Nanobody side chains on the surface of a cupin domain

The surface this nanobody covers on its target, a cupin type-2 domain-containing protein, is made of several beta strands and their adjoining loops. Leucines and isoleucines lie along the strands among charged residues, and one loop carries a pair of aspartates.

Target sequence: MNKSPINKSDIHPINPLKGVYRKTLIYNDSVMLCHFTLEKNANIPMHSHKENQIGYVIKGQIKFLTDDNEFIVKEGDSYIFNSNEKHGALILENAEIIDIFNPSRQDYI

Starting nanobody: QWQLVESGGGLVQAGGSLRLSCTASGFAVNKKATGWYRQTAGNEREWVAFIFRNGNLVYADSVKGRFTISRDNAKNTVYLQMNSLKPEDTAVYYCAATIVFKGEGSYFEQYWGQGTPVTVSS

Predicted complex (target, then binder):
């Protein structure tokens, strides 16, 4: 199904929002790995999804917002959003991240 | 109905200090993530400092150790104390609040003040 190895340079990005570029890299039914390029000042609206999400910041800075809190992540930081947890983001500096979903996001295939 | 009004900008010599104020109406400053951005000519706005809803203070690397953000809930005002100012701190400074609208279809918006210009002469 998914074939190792995959290089992000071989994947054409999807542009779901202004300043947000997603590459769905590799997945099975249980886990999915995505790469995002995020432009400074991009606005990711509040949303939720059933899939758990963990992420890692390759570079840049992002302000994440939840219903009750916010925090900034930067290069080397990790974050988690549990199933159905509402979250949004403001991109503070041009960023690259990887996100991992459990289970795989079918809307990203 | 939400309004942010900045004051305290002006001309200052390098090494000097300024205190910016941002007074909010329509919401309580301790209930919203509130802070400061700045913009130099020809560039996009860049963040400077925030006070988050949980009270945490965060600063951009370029201002750490020189700038201090604080708030006075009784006056519904957020302050930016700018010390050891440099010519590169010259910008229009904007107060901003991030407001999360909870409930069905929850979303957020940013609200901005009009800006207060700061000029740091060498």
């Amino acid at each position: 199904m998914n074939k190792s190895p995959i290089n992000k340079s071989d994947i054409h990005p999807i542009n779901p929002l202004k300043g947000v570029y997603r590459k769905t890299l590799i997945y099975n039914d249980s886990v999915m790995l995505c790469h995002f390029t995020l432009e400074k000042n991009a606005n990711i609206p509040m949303h939720s999804h059933k899939e758990n999400q963990i992420g890692y910041v390759i570079k840049g800075q992002i302000k994440f917002l939840t219903d009750d809190n916010e925090f900034i992540v930067k290069e080397g930081d990790s974050y988690i959003f549990n199933s159905n947890e509402k979250h949004g983001a403001l991109i503070l500096e041009n960023a690259e991240i990887i996100d991992i979903f459990n289970p795989s996001r079918q809307d990203y295939i | 109905q939400w309004q942010l009004v900045e004051s305290g900008g002006g001309l200052v010599q390098a090494g000097g200090s300024l205190r910016l104020s941002c007074t909010a109406s329509g919401f309580a400053v301790n209930k919203k993530a509130t802070g400061w951005y700045r913009q130099t000519a020809g560039n996009e706005r860049e963040w400077v400092a925030f006070i988050f809803r949980n009270g945490n203070l965060v600063y951009a690397d370029s201002v750490k150790g020189r700038f201090t953000i604080s708030r006075d809930n009784a006056k519904n005002t957020v302050y930016l104390q700018m010390n050891s100012l440099k010519p590169e701190d010259t910008a229009v400074y904007y107060c901003a609040a991030t407001i999360v609208f909870k409930g069905e279809g929850s979303y957020f918006e940013q609200y901005w003040g009009q800006g207060t210009p700061v000029t740091v002469s060498s």

Every structure here is computed, and every effect rests on a model's assessment of the interface, with nothing measured. Each mutant is built on and compared with the baseline, the best design so far. Numbering is sequential along each chain rather than by an antibody scheme.

Following p.Arg53Ser, the binder is predicted to bind less tightly. Arg53 in CDR2 forms a salt bridge with target Glu70 and hydrogen bonds to the target backbone at Thr66, Asp67 and Asn69. Serine is uncharged and probably too short to replace these links, and the mutant cannot be placed reliably.

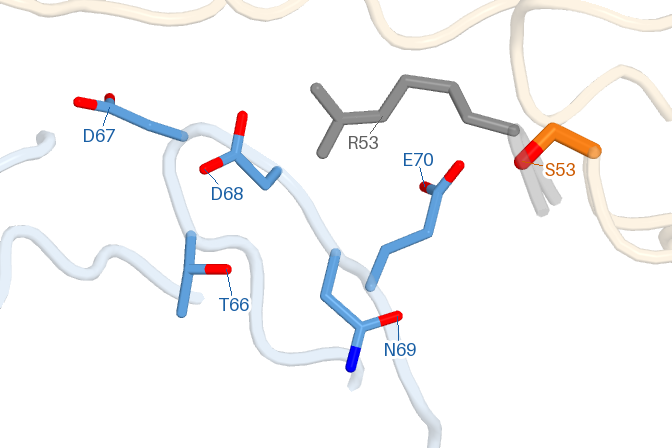
The p.Arg53Ser site beside target Thr66 through Glu70, with the old side chain gray, the new one orange and target residues blue. Each close-up shows one of several predicted models, with close polar atoms joined by dashes; the text follows the consensus of the predictions, so the two can differ.

The mutant combining p.Phe52Asn and p.Gly103Lys is judged far worse than the baseline in predicted binding. Binder Phe52 rests against target Lys63, Glu70, Phe71 and Ile72, while the backbone of binder Gly103 hydrogen bonds to target Lys86. Asparagine may give up nonpolar packing, and the new lysine may repel Lys86. With two changes and no dependable pose, the blame cannot be divided.

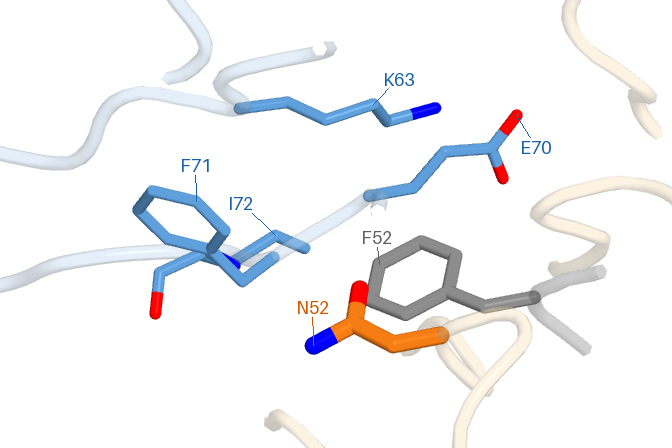
The p.Phe52Asn site with target Lys63, Glu70, Phe71 and Ile72.

The predicted affinity conferred by p.Thr34Met and p.Val58Ala exceeds that of the baseline. Position 34 in CDR1 makes no consistent target contact with either side chain, and Ala58 in CDR2 only grazes target Ile72, where valine packs against it. Elsewhere, binder Ser106 gains a hydrogen bond to target Lys86. The mutated residues' own contacts do not explain the improvement. Both mutations enter the baseline.

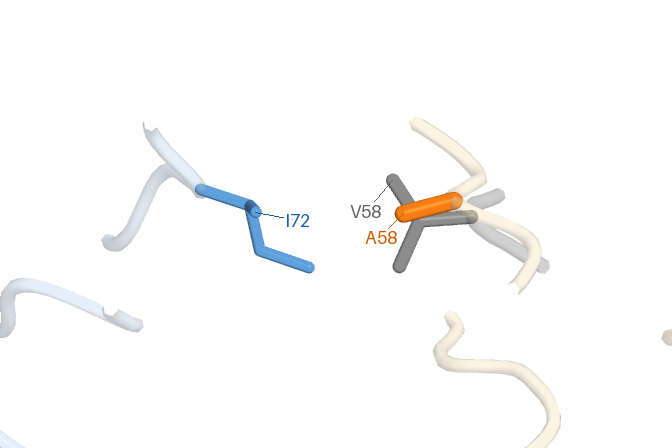
The p.Val58Ala site next to target Ile72.

For p.Phe52Asn with p.Phe108Ile, the computed call is far worse. Phe108 in CDR3 lies against a broad patch of target Asn43, Pro45, Met46, Leu65, Gly88 and Leu90, which a smaller, branched isoleucine may cover poorly. The pose is uncertain, however, and the binder also loses its Phe52 ring, so either mutation could be responsible.

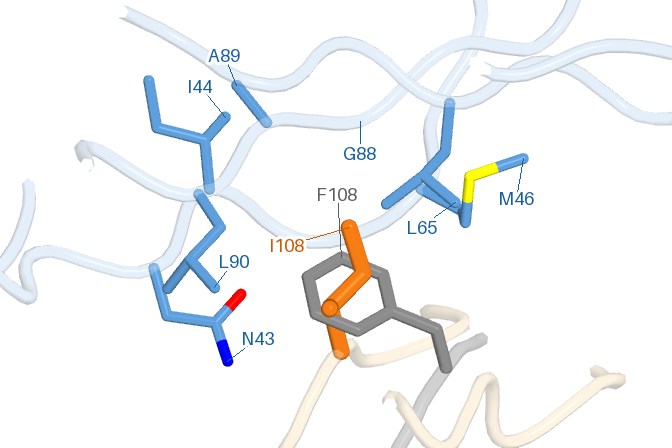
The p.Phe108Ile site among target residues including Met46, Leu65 and Leu90.

With p.Ser106Asp, the binder's predicted hold loosens sharply. Ser106 in CDR3 touches target Met46 and hydrogen bonds to target Asp67 and Lys86. No clear pose emerges, but aspartate would remove a hydrogen bond donor and bring negative charge close to Asp67.

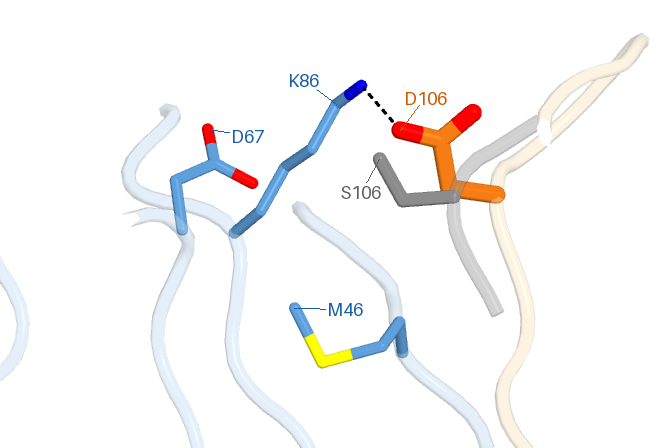
The p.Ser106Asp site with target Met46, Asp67 and Lys86.

Following p.Thr98Tyr and p.Tyr107Ile, the binder is expected to bind far less tightly. In CDR3, Thr98 hydrogen bonds to target Lys63 and touches target Leu65, while Tyr107 only brushes target Met46. Tyrosine may be too bulky for the threonine's place, though this mutant has no trustworthy pose and isolates neither change.

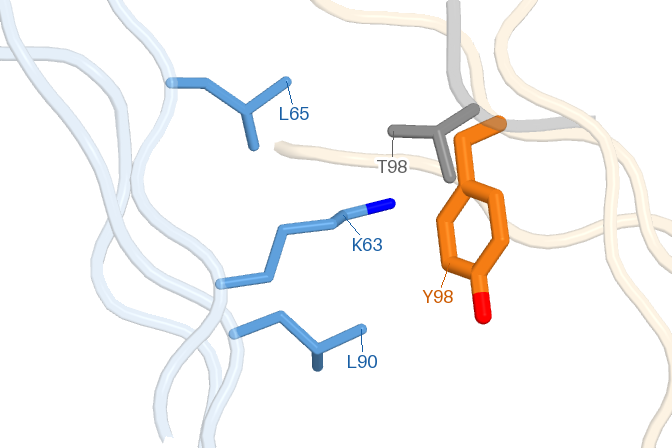
The p.Thr98Tyr site with target Lys63, Leu65 and Leu90.

Set against the baseline, the p.Ser106Gly mutant is predicted to bind far worse. Glycine has no hydroxyl to offer target Asp67 or Lys86, and it may make CDR3 floppier. The pose is unresolved, but since no charge is added, the result suggests that the serine itself contributes.

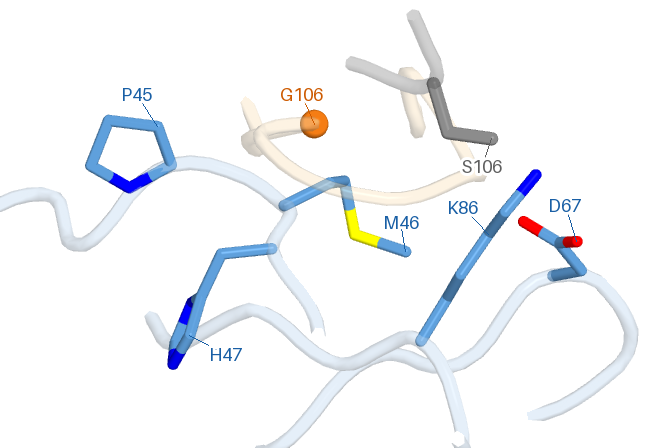
The p.Ser106Gly mutant laid onto the earlier design's pose, near target Met46, Asp67 and Lys86.

The computed affinity with p.Arg53Thr and p.Asn54Tyr trails the baseline's by a wide margin. The binder gives up both the arginine that reaches the target's acidic loop and the asparagine that hydrogen bonds to target Asn69. Either loss could matter, and the model finds no convincing placement.

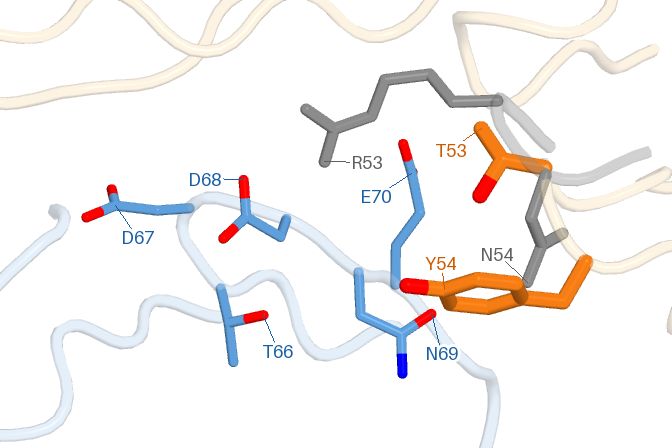
The p.Arg53Thr and p.Asn54Tyr sites along target Thr66 through Glu70.

For p.Lys102Arg, the prediction is far worse binding. Binder Lys102 lies against target Asp67 and forms a salt bridge with target Asp68. Arginine keeps the charge, yet the pose becomes unreliable. Perhaps its longer reach and broad, flat tip fit this loop poorly.

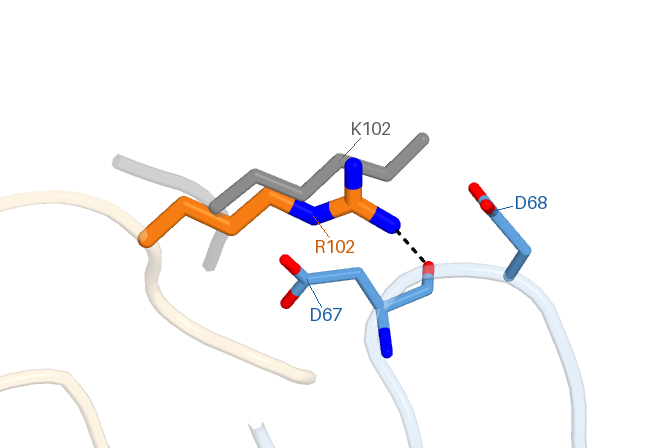
The p.Lys102Arg site beside target Asp67 and Asp68.

With p.Tyr107Met, the modelled hold on the target loosens greatly. Binder Tyr107 makes only glancing contact with target Met46, and the mutant has no reliable pose, so contacts do not explain the drop. The ring may help CDR3 keep its shape.

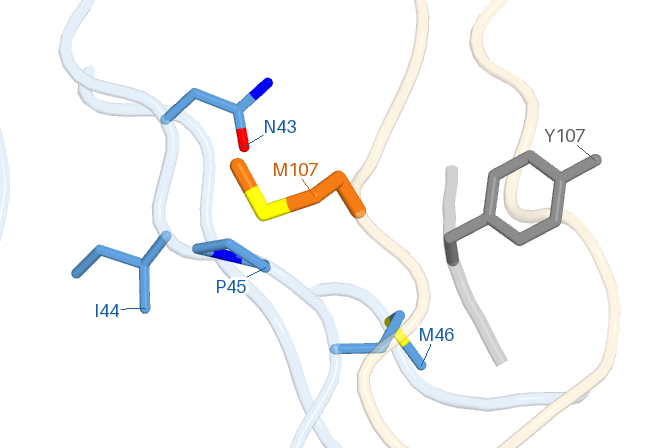
The p.Tyr107Met mutant laid onto the earlier design's pose, near target Asn43 through Met46.

Following p.Phe52Leu, the binder is predicted to bind more tightly. The baseline's phenylalanine meets target Lys63, Glu70 and Ile72, whereas leucine meets Glu70, Phe71 and Ile72. The backbone of binder Tyr59 gains a hydrogen bond to target Gln61, although binder Arg53 loses those to target Thr66 and Asp67. A smaller side chain that stays nonpolar may let the surfaces settle together better. Leu52 joins the baseline.

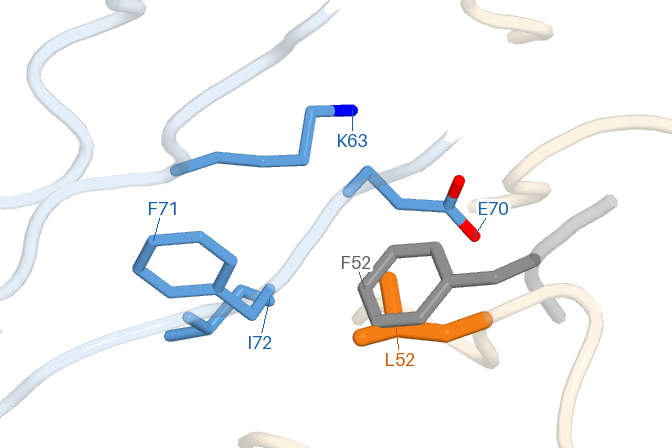
The p.Phe52Leu site with target Lys63, Glu70, Phe71 and Ile72.

The p.Ala33Ser mutant is judged far better than the baseline in predicted binding. Ala33 in CDR1 scarcely reaches target Lys63 and Glu70, but serine hydrogen bonds to both. A hydroxyl can accept a bond from lysine and donate one to glutamate while adding little bulk, which likely explains the gain. Binder Arg53 also recovers its bonds to the target's Thr66 and Asp67 backbone. Ser33 is carried forward.

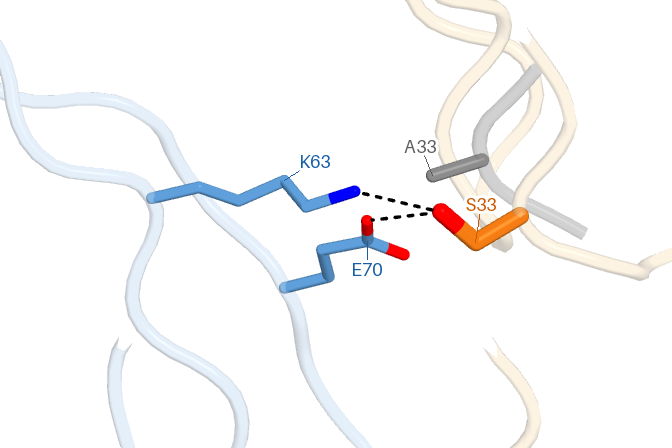
The p.Ala33Ser site with target Lys63 and Glu70.

The expected affinity with p.Arg53Met and p.Tyr107Trp trails that of the baseline. Binder Met53 keeps its packing and backbone hydrogen bond with target Glu70, but lacks arginine's salt bridge and bonds to the target backbone. Binder Trp107, like tyrosine, just skims target Met46. The lost polar links are a plausible cause, though the tryptophan may contribute.

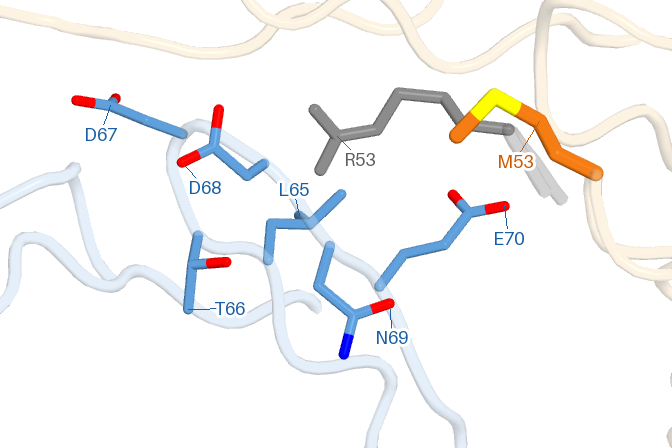
The p.Arg53Met site along target Leu65 through Glu70.

For p.Gln110Leu, the computed call is about the same. Either side chain at this CDR3 position rests on target Leu90, so a more hydrophobic one seems to add little. The baseline keeps glutamine.

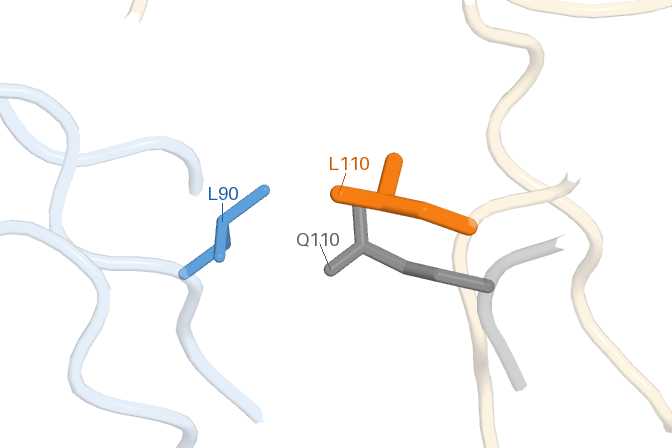
The p.Gln110Leu site next to target Leu90.

With p.Thr98Ile and p.Ser106Tyr, the predicted hold becomes much looser. Binder residue 98 shifts from target Leu65 to Lys63, and binder Val100 also leaves Leu65. Binder Tyr106 still hydrogen bonds to target Asp67, but binder Asp61 now sits near the like charge of target Glu93. The added bulk may push the binder into a poorer position.

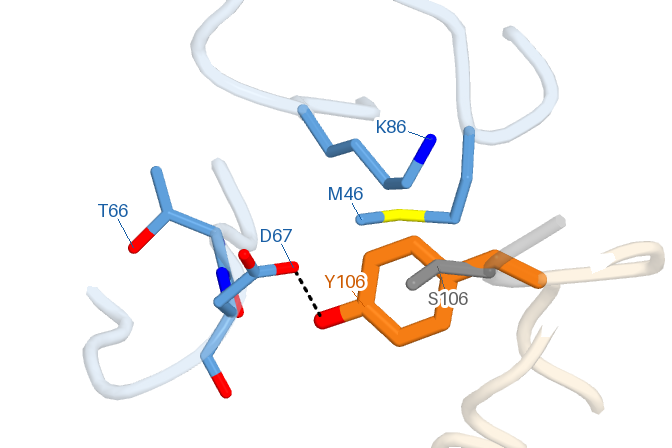
The p.Ser106Tyr site with target Met46, Thr66, Asp67 and Lys86.

Following p.Leu52Lys and p.Lys102His, the binder is expected to bind much more weakly. Binder Leu52 leans on target Glu70, and a lysine there could be repelled by nearby target Lys63. Histidine, shorter and mostly neutral, is unlikely to preserve the salt bridge to target Asp68. Without a credible pose, both explanations remain tentative.

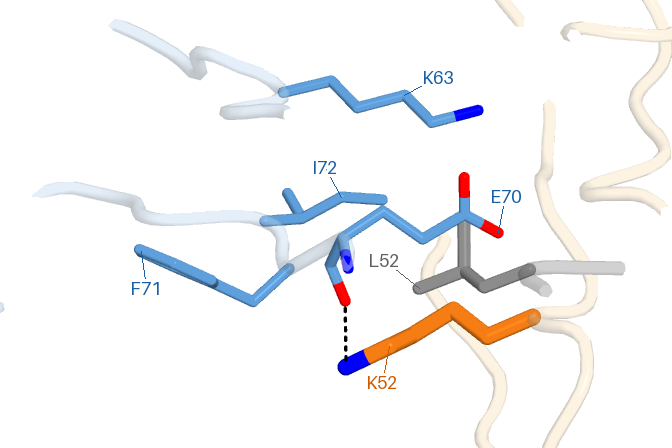
The p.Leu52Lys site with target Lys63, Glu70, Phe71 and Ile72.

Compared with the baseline, the p.Ser33Val mutant has far worse predicted binding. Valine touches target Glu70 but loses serine's hydrogen bonds to it and to target Lys63. Binder Arg53 also lets go of the target backbone at Thr66, Asp67 and Asn69. A branched, nonpolar group here appears to disturb the surrounding polar network.

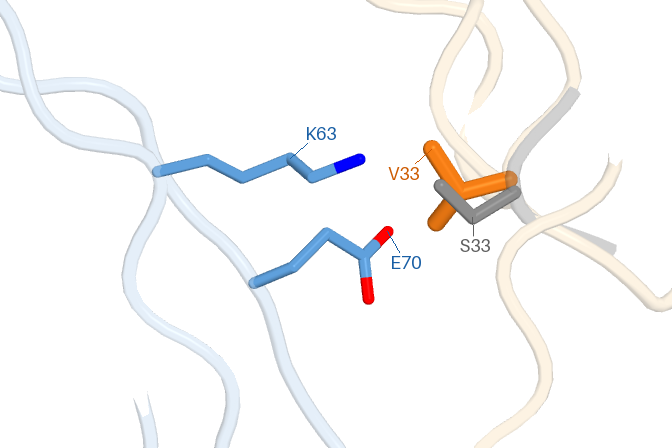
The p.Ser33Val site with target Lys63 and Glu70.

The modelled affinity with p.Ser33Arg and p.Asn54Tyr falls far below the baseline's. Arginine replaces the bridging hydroxyl with a long, positive side chain near target Lys63, while tyrosine adds bulk where binder Asn54 lightly touches target Asn69 and Glu70. Crowding at either site is plausible, but the pose is too uncertain to tell.

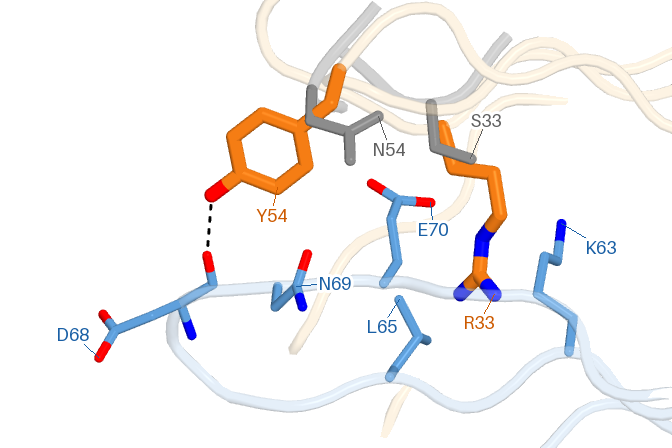
The p.Ser33Arg and p.Asn54Tyr sites near target residues including Lys63, Asn69 and Glu70.

The best design overall carries p.Ala33Ser, p.Thr34Met, p.Phe52Leu and p.Val58Ala. Its interface is modelled with confidence, and its predicted binding is far better than the starting nanobody's.

Final nanobody: QWQLVESGGGLVQAGGSLRLSCTASGFAVNKKSMGWYRQTAGNEREWVAFILRNGNLAYADSVKGRFTISRDNAKNTVYLQMNSLKPEDTAVYYCAATIVFKGEGSYFEQYWGQGTPVTVSS

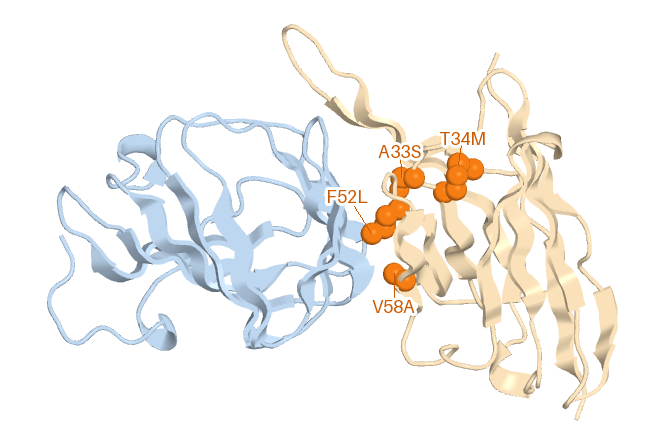
The whole final complex, with the target pale blue, the binder pale orange and side chains that differ from the start as orange spheres.

The predictions favor a binder that meets this target's charged residues with closely fitted polar groups. On the binder, that means serine at 33 to bridge target Lys63 and Glu70, arginine at 53 for Glu70 and the neighboring backbone, lysine at 102 for target Asp68, and serine at 106 for target Asp67. Leucine is preferred to phenylalanine at binder position 52. In the best model, binder Trp47, Phe50, Thr98, Val100 and Phe108 cover the nonpolar surface around target Leu65, Ile72, Leu90 and Leu92, though none is tested alone. Binder position 110 accepts glutamine or leucine, and Met34 and Ala58 are supported only as a pair.

The predictions argue against valine at binder position 33, aspartate or glycine at 106, and giving up the arginine at 53. They also discourage two changes that look harmless: swapping the binder's Lys102 for arginine, and replacing its Tyr107, which hardly meets the target, with methionine.